# Mutating a nanobody against a Paenibacillus flavodoxin-like protein

The nanobody covered a surface of helices and loops on its target, a flavodoxin-like domain-containing protein from Paenibacillus. One part was largely acidic, while the other mixed hydrophobic and basic side chains. All structures and binding changes described here were computed rather than measured.

Target sequence: MITKAIYYFSLTGKTAALVEDINQQDFPVIRLNNKDPKQFEFGNEEVIVIGSPTYGRGVPPMYFKQIINELRSLTGRKIGLFGSGNTIYGEDFCGAIDTLEELLKQNNEIIFKYKFEGYPTDKVKNKFYEMLKLD

Starting nanobody: QVQLQESGGGLVQPGGSLRLSCAASGSDRIFSSMGWYRQDPGKGRELVALIFSAGFPLYAGSVKGRFTISRDNAKNTVYLEMSSLKPEDTAVYYCNAILPGYDTPSRSFWGQGTQVTVSS

In silico complex, binder last:
């Protein structure tokens, strides 16, 4: 049995929409927006999936700056990453997710990285659900 | 072919200051982030500071207030101004730069490392 959770931050609802239909008994989903960043700690899950919007050419939300030490403390985990952004930025699309990947892979295993744009379609959601199936 | 070259390390007394530089060559694109990691023998590299292309810096709590990261996008260069140095800051410091990707894979580049030694 593998313990697992999704932790996400969402401002416009696009990131939240990707996870809204997930059965939380199968995959617990934690919204970071309501967590005091000074008090936030990740749980002890073997699999941690982290989601965030990105801004401009790959800037994360301020919340991630405030929890940077908690992110740095993750070790020995399997990490999934997902992020929303705007493809007008071309190859720079969701660049903050690539930086988080590098930071976290120093002490963890990155199992997927998923970038999407706009309100997720069923195709986008189904592809994400496939990445979450960790047999 | 992207190459990162660090400079500015050395031996300094506690309370002293050093300035690290890392110049990137071989890319016309602006890196989405540049930053510094450090490594003690037998451990993984740990983040010290990052700066995104829009000038948004992040710092490890242990260095916040003592270190300042900056970048010059025209020169593809990142700097780390280190002040109030402590013996626990002793490490090899590695520069990192990220080229993001959408249609092509993202790429992560590392420098060779520069030694910082804070001797009591």
């Amino acid at each position: 049995m593998i313990t697992k959770a999704i932790y996400y931050f969402s401002l416009t609802g696009k990131t939240a929409a990707l996870v809204e239909d997930i059965n939380q008994q199968d995959f617990p989903v934690i919204r970071l927006n309501n967590k005091d960043p000074k008090q936030f700690e990740f749980g002890n899950e073997e699999v941690i999936v982290i989601g965030s919007p990105t801004y401009g050419r790959g800037v994360p939300p301020m919340y991630f700056k405030q929890i940077i030490n908690e992110l740095r403390s993750l070790t020995g985990r399997k990490i999934g990453l997902f992020g929303s952004g705007n493809t007008i930025y071309g190859e720079d699309f969701c660049g903050a997710i690539d930086t988080l990947e590098e930071l976290l892979k120093q002490n963890n295993e990155i199992i997927f990285k998923y970038k999407f744009e706009g309100y997720p379609t069923d195709k986008v959601k189904n592809k994400f659900y496939e990445m979450l199936k960790l047999d | 072919q992207v190459q990162l070259q660090e400079s500015g390390g050395g031996l300094v007394q506690p309370g002293g200051s050093l300035r690290l530089s890392c110049a990137a060559s071989g890319s016309d694109r602006i890196f989405s982030s540049m930053g510094w990691y450090r490594q003690d023998p037998g451990k993984g590299r740990e983040l010290v500071a990052l700066i995104f292309s829009a000038g948004f810096p992040l710092y490890a709590g242990s260095v916040k207030g003592r270190f300042t990261i900056s970048r010059d996008n025209a020169k593809n260069t990142v700097y780390l101004e280190m002040s109030s140095l402590k013996p626990e800051d002793t490490a090899v410091y590695y520069c990192n730069a990220i080229l993001p990707g959408y249609d092509t894979p993202s790429r992560s580049f590392w420098g060779q490392g520069t030694q910082v030694t804070v001797s009591s």

Numbering runs sequentially along each chain, not by an antibody scheme. Of the binder's three variable loops, CDR1 and CDR3 met the acidic region, while CDR2 lay beside target Val59, Pro60 and Met62.

## Ser33Val/Phe52Tyr/Phe56Leu

These mutations were expected to lower affinity sharply. In the parent, Ser33 of CDR1 hydrogen-bonded to target Thr99, and both CDR2 phenylalanines packed around target Pro60. The variant could not be placed reliably. Removing the serine hydroxyl, adding one to Phe52 or losing the Phe56 ring could each have contributed.

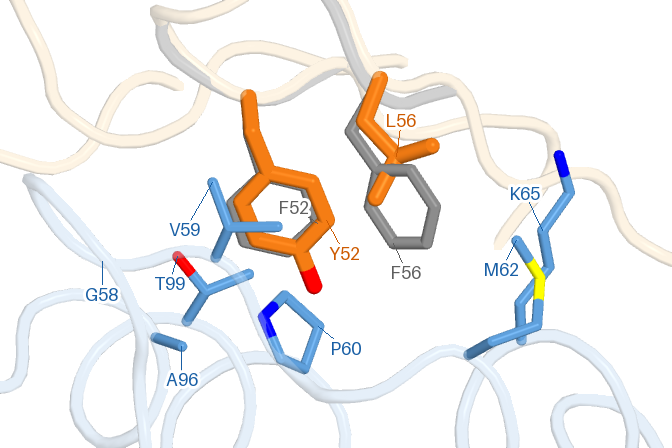
Phe52Tyr and Phe56Leu on the parent's pose, with old side chains gray, new ones orange and target residues, including Pro60, Met62 and Thr99, blue. Each close-up shows one of several predicted models, with close polar atoms joined by dashes; the description keeps to bonds found in a majority of the models.

## Tyr59Ile/Ser106Ala

With this pair present, the binder's hold was predicted to tighten. Position 59 in CDR2 only grazed target Ile68, before and after. In CDR3, alanine gave up the serine's hydrogen bonds to target Asp98 and Lys113 but still rested against Asp98. Those bonds may have barely repaid the cost of taking a hydroxyl out of water, although neither mutation was tested alone. This variant became the parent.

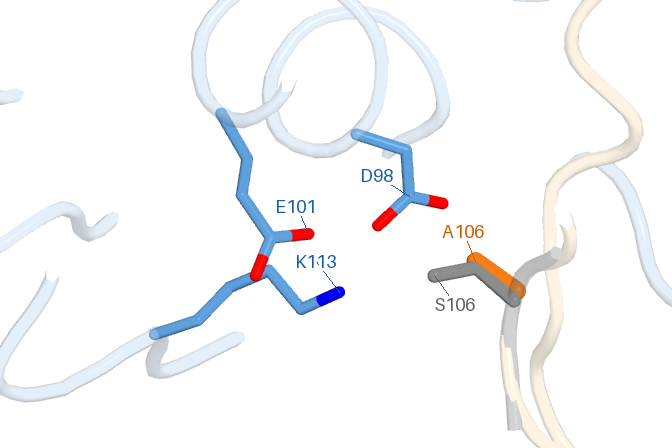
Ser106Ala beside target Asp98, Glu101 and Lys113.

## Phe56Leu/Ile59Phe

In modelled binding, these CDR2 mutations made the variant far inferior to the parent. Phe56 had lain against target Val59, Pro60, Met62 and Lys65, a patch suited to a broad nonpolar ring. The binder now sat differently, with Leu56 against target Asn107 and Phe59 lacking a consistent partner.

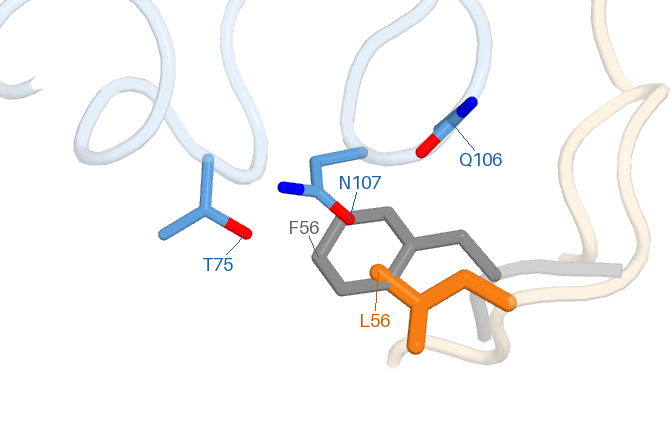
Phe56Leu near target Thr75, Gln106 and Asn107, with the parent laid onto the variant's pose.

## Gly101Leu/Tyr102Ser/Thr104Arg

This CDR3 combination seemed to diminish predicted affinity greatly. The Gly101 backbone had hydrogen-bonded to target Asp98 and Lys115, Tyr102 had packed against target Thr87 and Phe93, and Thr104 had bonded to target Glu91. No dependable arrangement emerged for the variant. Any attraction between arginine and this acidic region apparently failed to offset the changes to the loop.

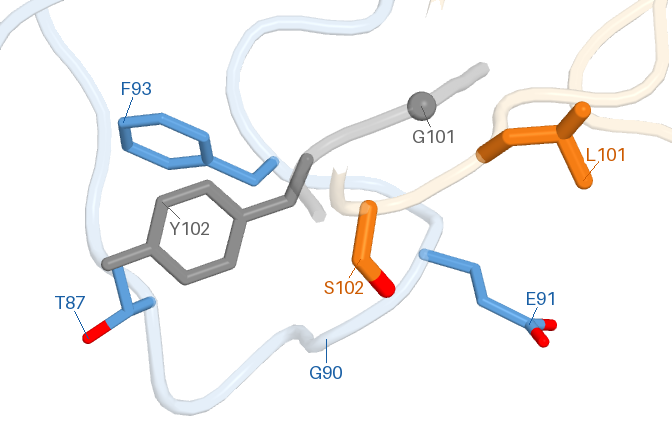
Gly101Leu and Tyr102Ser with target Thr87, Gly90, Glu91 and Phe93.

## Arg29His/Ser32Glu/Phe52Asp

These mutations yielded a binder computed to grip far less firmly. In CDR1, Arg29 had formed a salt bridge with target Asp92, and Ser32 had brushed target Thr99. Phe52 had covered target Val59, Pro60 and Thr99. The new contacts were uncertain, but losing the bridge and ring while adding two carboxylates near an acidic surface was plausibly unfavorable.

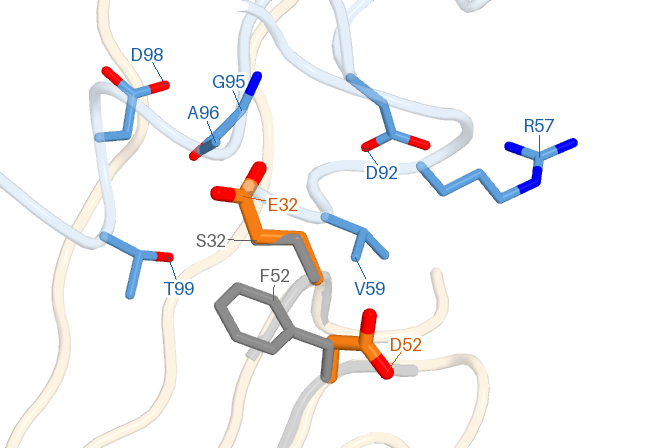
Ser32Glu and Phe52Asp on the parent's pose, near target Val59, Asp92, Asp98 and Thr99.

## Leu58Thr/Ile98Val/Ala106Ser

Set against the parent, this variant was a much weaker binder in the prediction. Leu58 of CDR2 had contacted target Lys65 and Ile68. In CDR3, Ile98 had met target Asp98 and Glu102, and Ala106 had met the same aspartate. Reduced nonpolar packing was a possible cause, but without a trustworthy structure the three effects could not be traced.

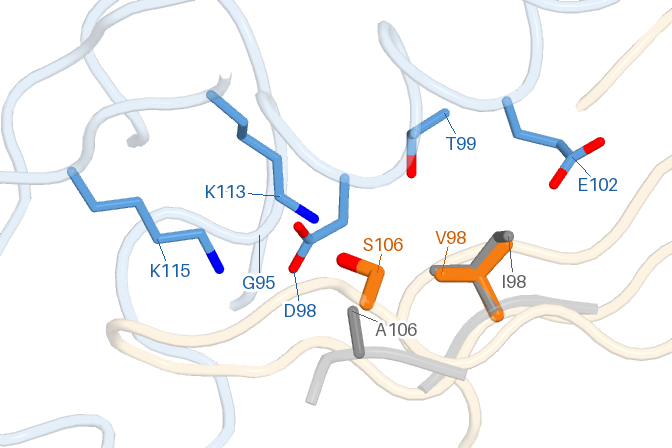
Ile98Val and Ala106Ser on the parent's pose, near target Asp98, Glu102 and Lys113.

## Phe52Tyr/Pro100Ile

This pair was expected to reduce affinity severely. Phe52 had nestled against target Val59, Pro60 and Thr99, and Pro100 of CDR3 against target Asp92 and Gly95. The variant's position was unresolved. Both variants containing Tyr52 had now fared badly, suggesting little room for its hydroxyl, though removing proline could also have loosened CDR3.

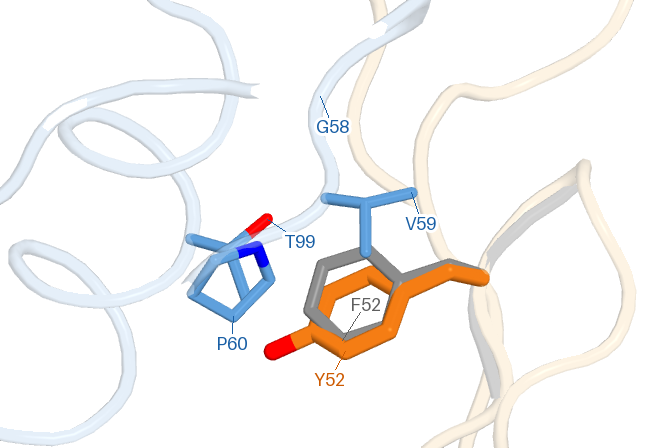
Phe52Tyr on the parent's pose, beside target Gly58, Val59, Pro60 and Thr99.

## Leu50Phe/Gly101Pro/Ser108Thr

With these mutations, the modelled hold loosened greatly. Leu50 of CDR2 had touched target Thr99, and Ser108 of CDR3 had hydrogen-bonded to target Glu102. Proline lacks an amide hydrogen and restricts the chain, so it may have disrupted the Gly101 backbone bonds to target Asp98 and Lys115. No reliable complex was available to confirm this.

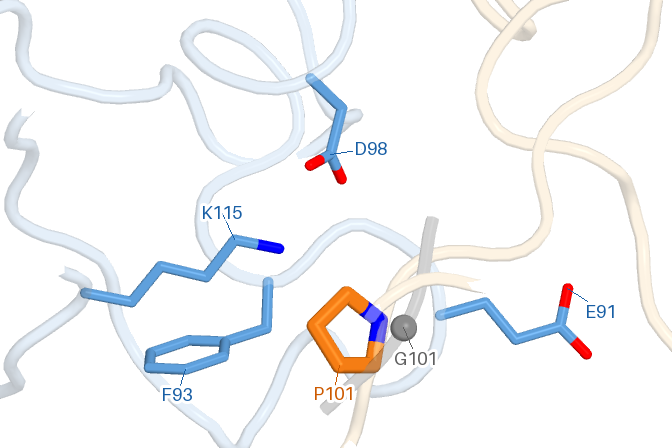
Gly101Pro with target Glu91, Phe93, Asp98 and Lys115.

## Ala54Asp

In terms of predicted binding, Ala54Asp made the variant inferior to the parent. This CDR2 alanine had scarcely reached target Val59, whereas aspartate packed against it and formed a salt bridge with target Lys65. Binder Arg29 and Phe52 also gained contacts. However, binder Tyr37, Leu50 and Phe56 lost their packing against target Leu103, Thr99 and Val59, respectively. The new salt bridge apparently did not compensate for the disturbed fit.

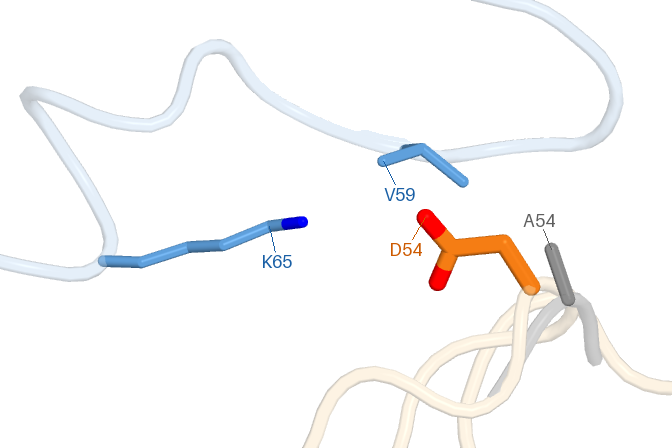
Ala54Asp beside target Val59 and Lys65.

## Ser53Asn/Gly101Asp/Ala106Thr

These mutations appeared to cut computed affinity drastically. Ser53 of CDR2 had only skimmed target Arg57, while Gly101 and Ala106 had both contacted target Asp98. The variant found no convincing placement. Asp101 may have been repelled by that aspartate, but poor results with leucine and proline too suggested a need for glycine itself, although other mutations accompanied each replacement.

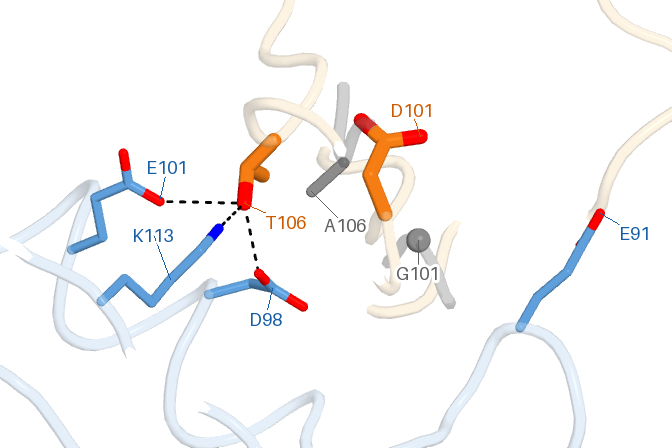
Gly101Asp and Ala106Thr with target Glu91, Asp98, Glu101 and Lys113.

## Asp103Asn

Asp103Asn yielded a binder predicted to grip more firmly. The CDR3 aspartate had made only marginal contact with target Glu91, whereas Asn103 hydrogen-bonded to it through the binder's backbone. Asparagine is similar in size but neutral, so relief of charge repulsion probably let the loop settle closer. This variant became the parent.

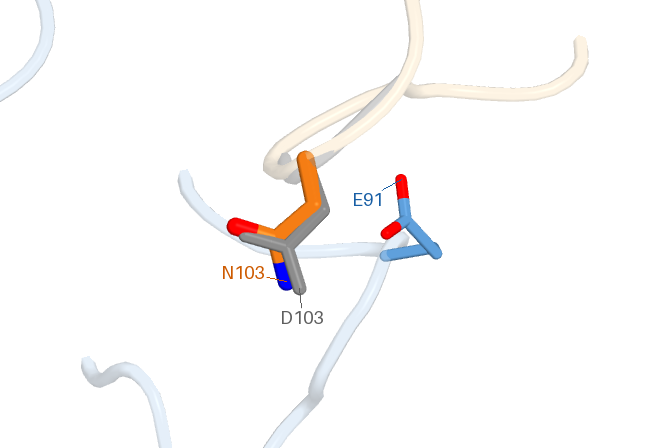
Asp103Asn beside target Glu91.

## Ser32Ala/Leu58Tyr/Ile98Val

Compared with the parent, this variant was modelled as a stronger binder. Tyr58 kept the leucine's contact with target Ile68 and exchanged Lys65 for packing and a hydrogen bond at Asn69, a suitable partner for its hydroxyl. Val98 retained target Asp98 and Glu102 and added Thr99, while Ala32 made only glancing contacts.

The framework also adjusted: binder Tyr37 gained a hydrogen bond to target Gln106, and binder Glu46 lost its salt bridge to target Arg72. No single mutation could be credited, but Val98, earlier part of an unfavorable combination, was tolerated here. All three were carried forward.

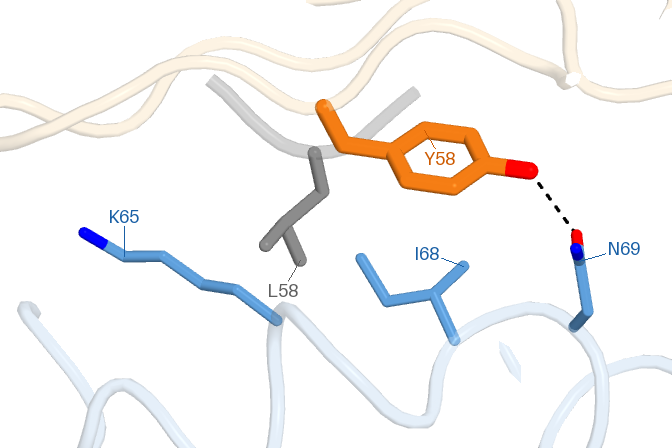
Leu58Tyr with target Lys65, Ile68 and Asn69.

## Phe56Tyr/Tyr58Asn/Tyr102Trp

This combination was expected to lower affinity steeply. The parent's three rings had rested on target Met62, on Ile68 and Asn69, and on Thr87, Glu91 and Phe93, respectively. The binder shifted, bringing Tyr56 to target Thr75 and Asn107, Asn58 barely to target Gly76, and Trp102 to target Lys113. The original rings may together have helped set its orientation.

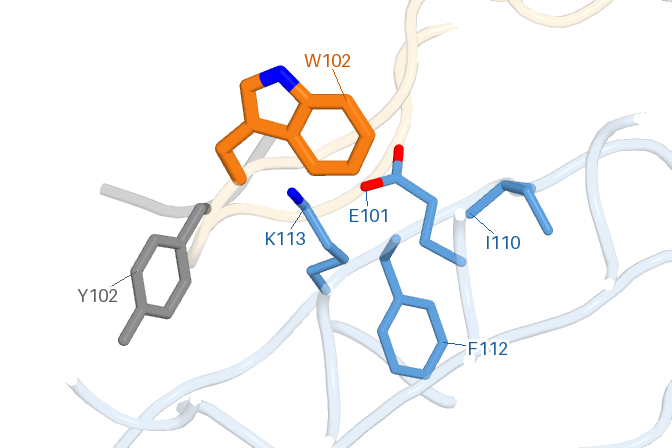
Tyr102Trp near target Glu101, Ile110, Phe112 and Lys113, with the parent laid onto the variant's pose.

## Ser33Leu

With Ser33Leu alone, the predicted hold became far looser. Leucine still packed against target Thr99 but could not replace the serine's hydrogen bond. Binder Pro100 gained contact with target Asp98, yet framework Tyr37 lost its contacts with target Gln106, and Arg45 its bond to target Arg72. Like the earlier variant containing Val33, this pointed to a need for a small, polar side chain.

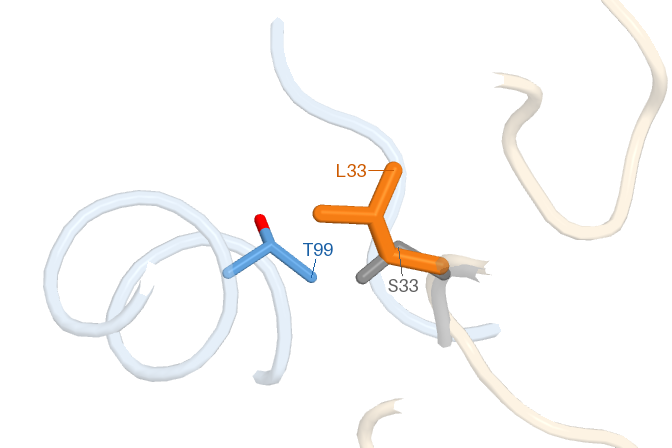
Ser33Leu beside target Thr99.

## Asn96Thr

Asn96Thr seemed to diminish modelled affinity greatly. At the base of CDR3, Asn96 had both packed against and hydrogen-bonded to target Glu102. The variant's binding geometry remained uncertain, but the shorter, branched threonine may have been unable to reach that carboxylate.

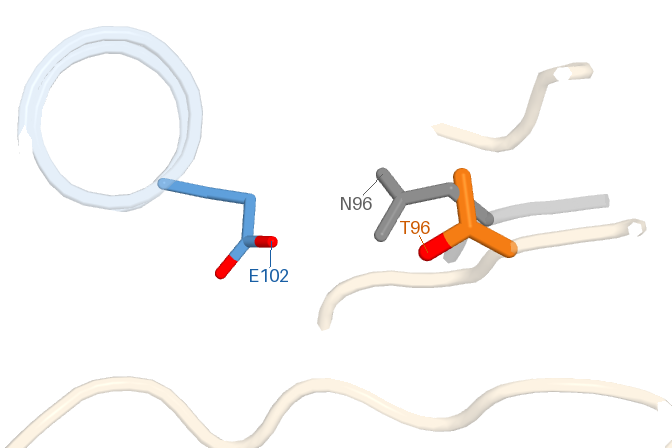
Asn96Thr beside target Glu102.

## The final design and the target's preferences

The best design carried Ser32Ala/Leu58Tyr/Tyr59Ile/Ile98Val/Asp103Asn/Ser106Ala and was predicted to bind far better than the starting nanobody.

Final sequence: QVQLQESGGGLVQPGGSLRLSCAASGSDRIFASMGWYRQDPGKGRELVALIFSAGFPYIAGSVKGRFTISRDNAKNTVYLEMSSLKPEDTAVYYCNAVLPGYNTPARSFWGQGTQVTVSS

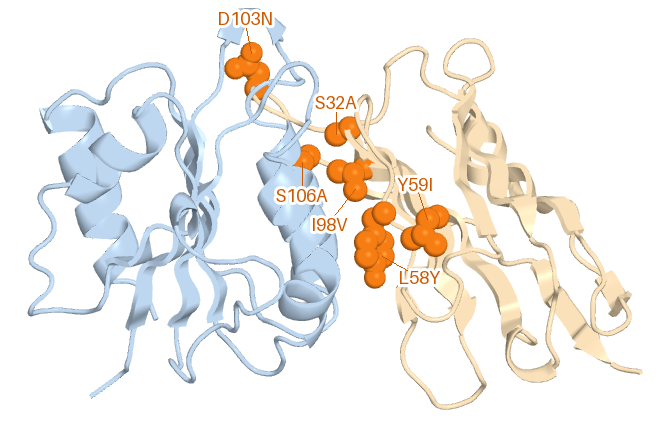
The final complex, with the target pale blue, the binder pale orange and side chains that differ from the start as orange spheres.

The clearest preferences came from single mutations. The predictions favored a small hydrogen-bonding residue at binder position 33 facing target Thr99, an amide at 96 facing target Glu102, and neutral asparagine at 103 beside target Glu91.

Less directly, they favored phenylalanines at binder positions 52 and 56 over the hydrophobic patch, Tyr58 against target Ile68 and Asn69, Arg29 opposite target Asp92, and an intact Pro100, Gly101 and Tyr102 segment. Compact nonpolar residues at binder positions 98 and 106 suited the acidic helix. The predictions disfavored adding negative charge, placing bulky nonpolar groups at position 33, and gaining a salt bridge at the expense of existing packing.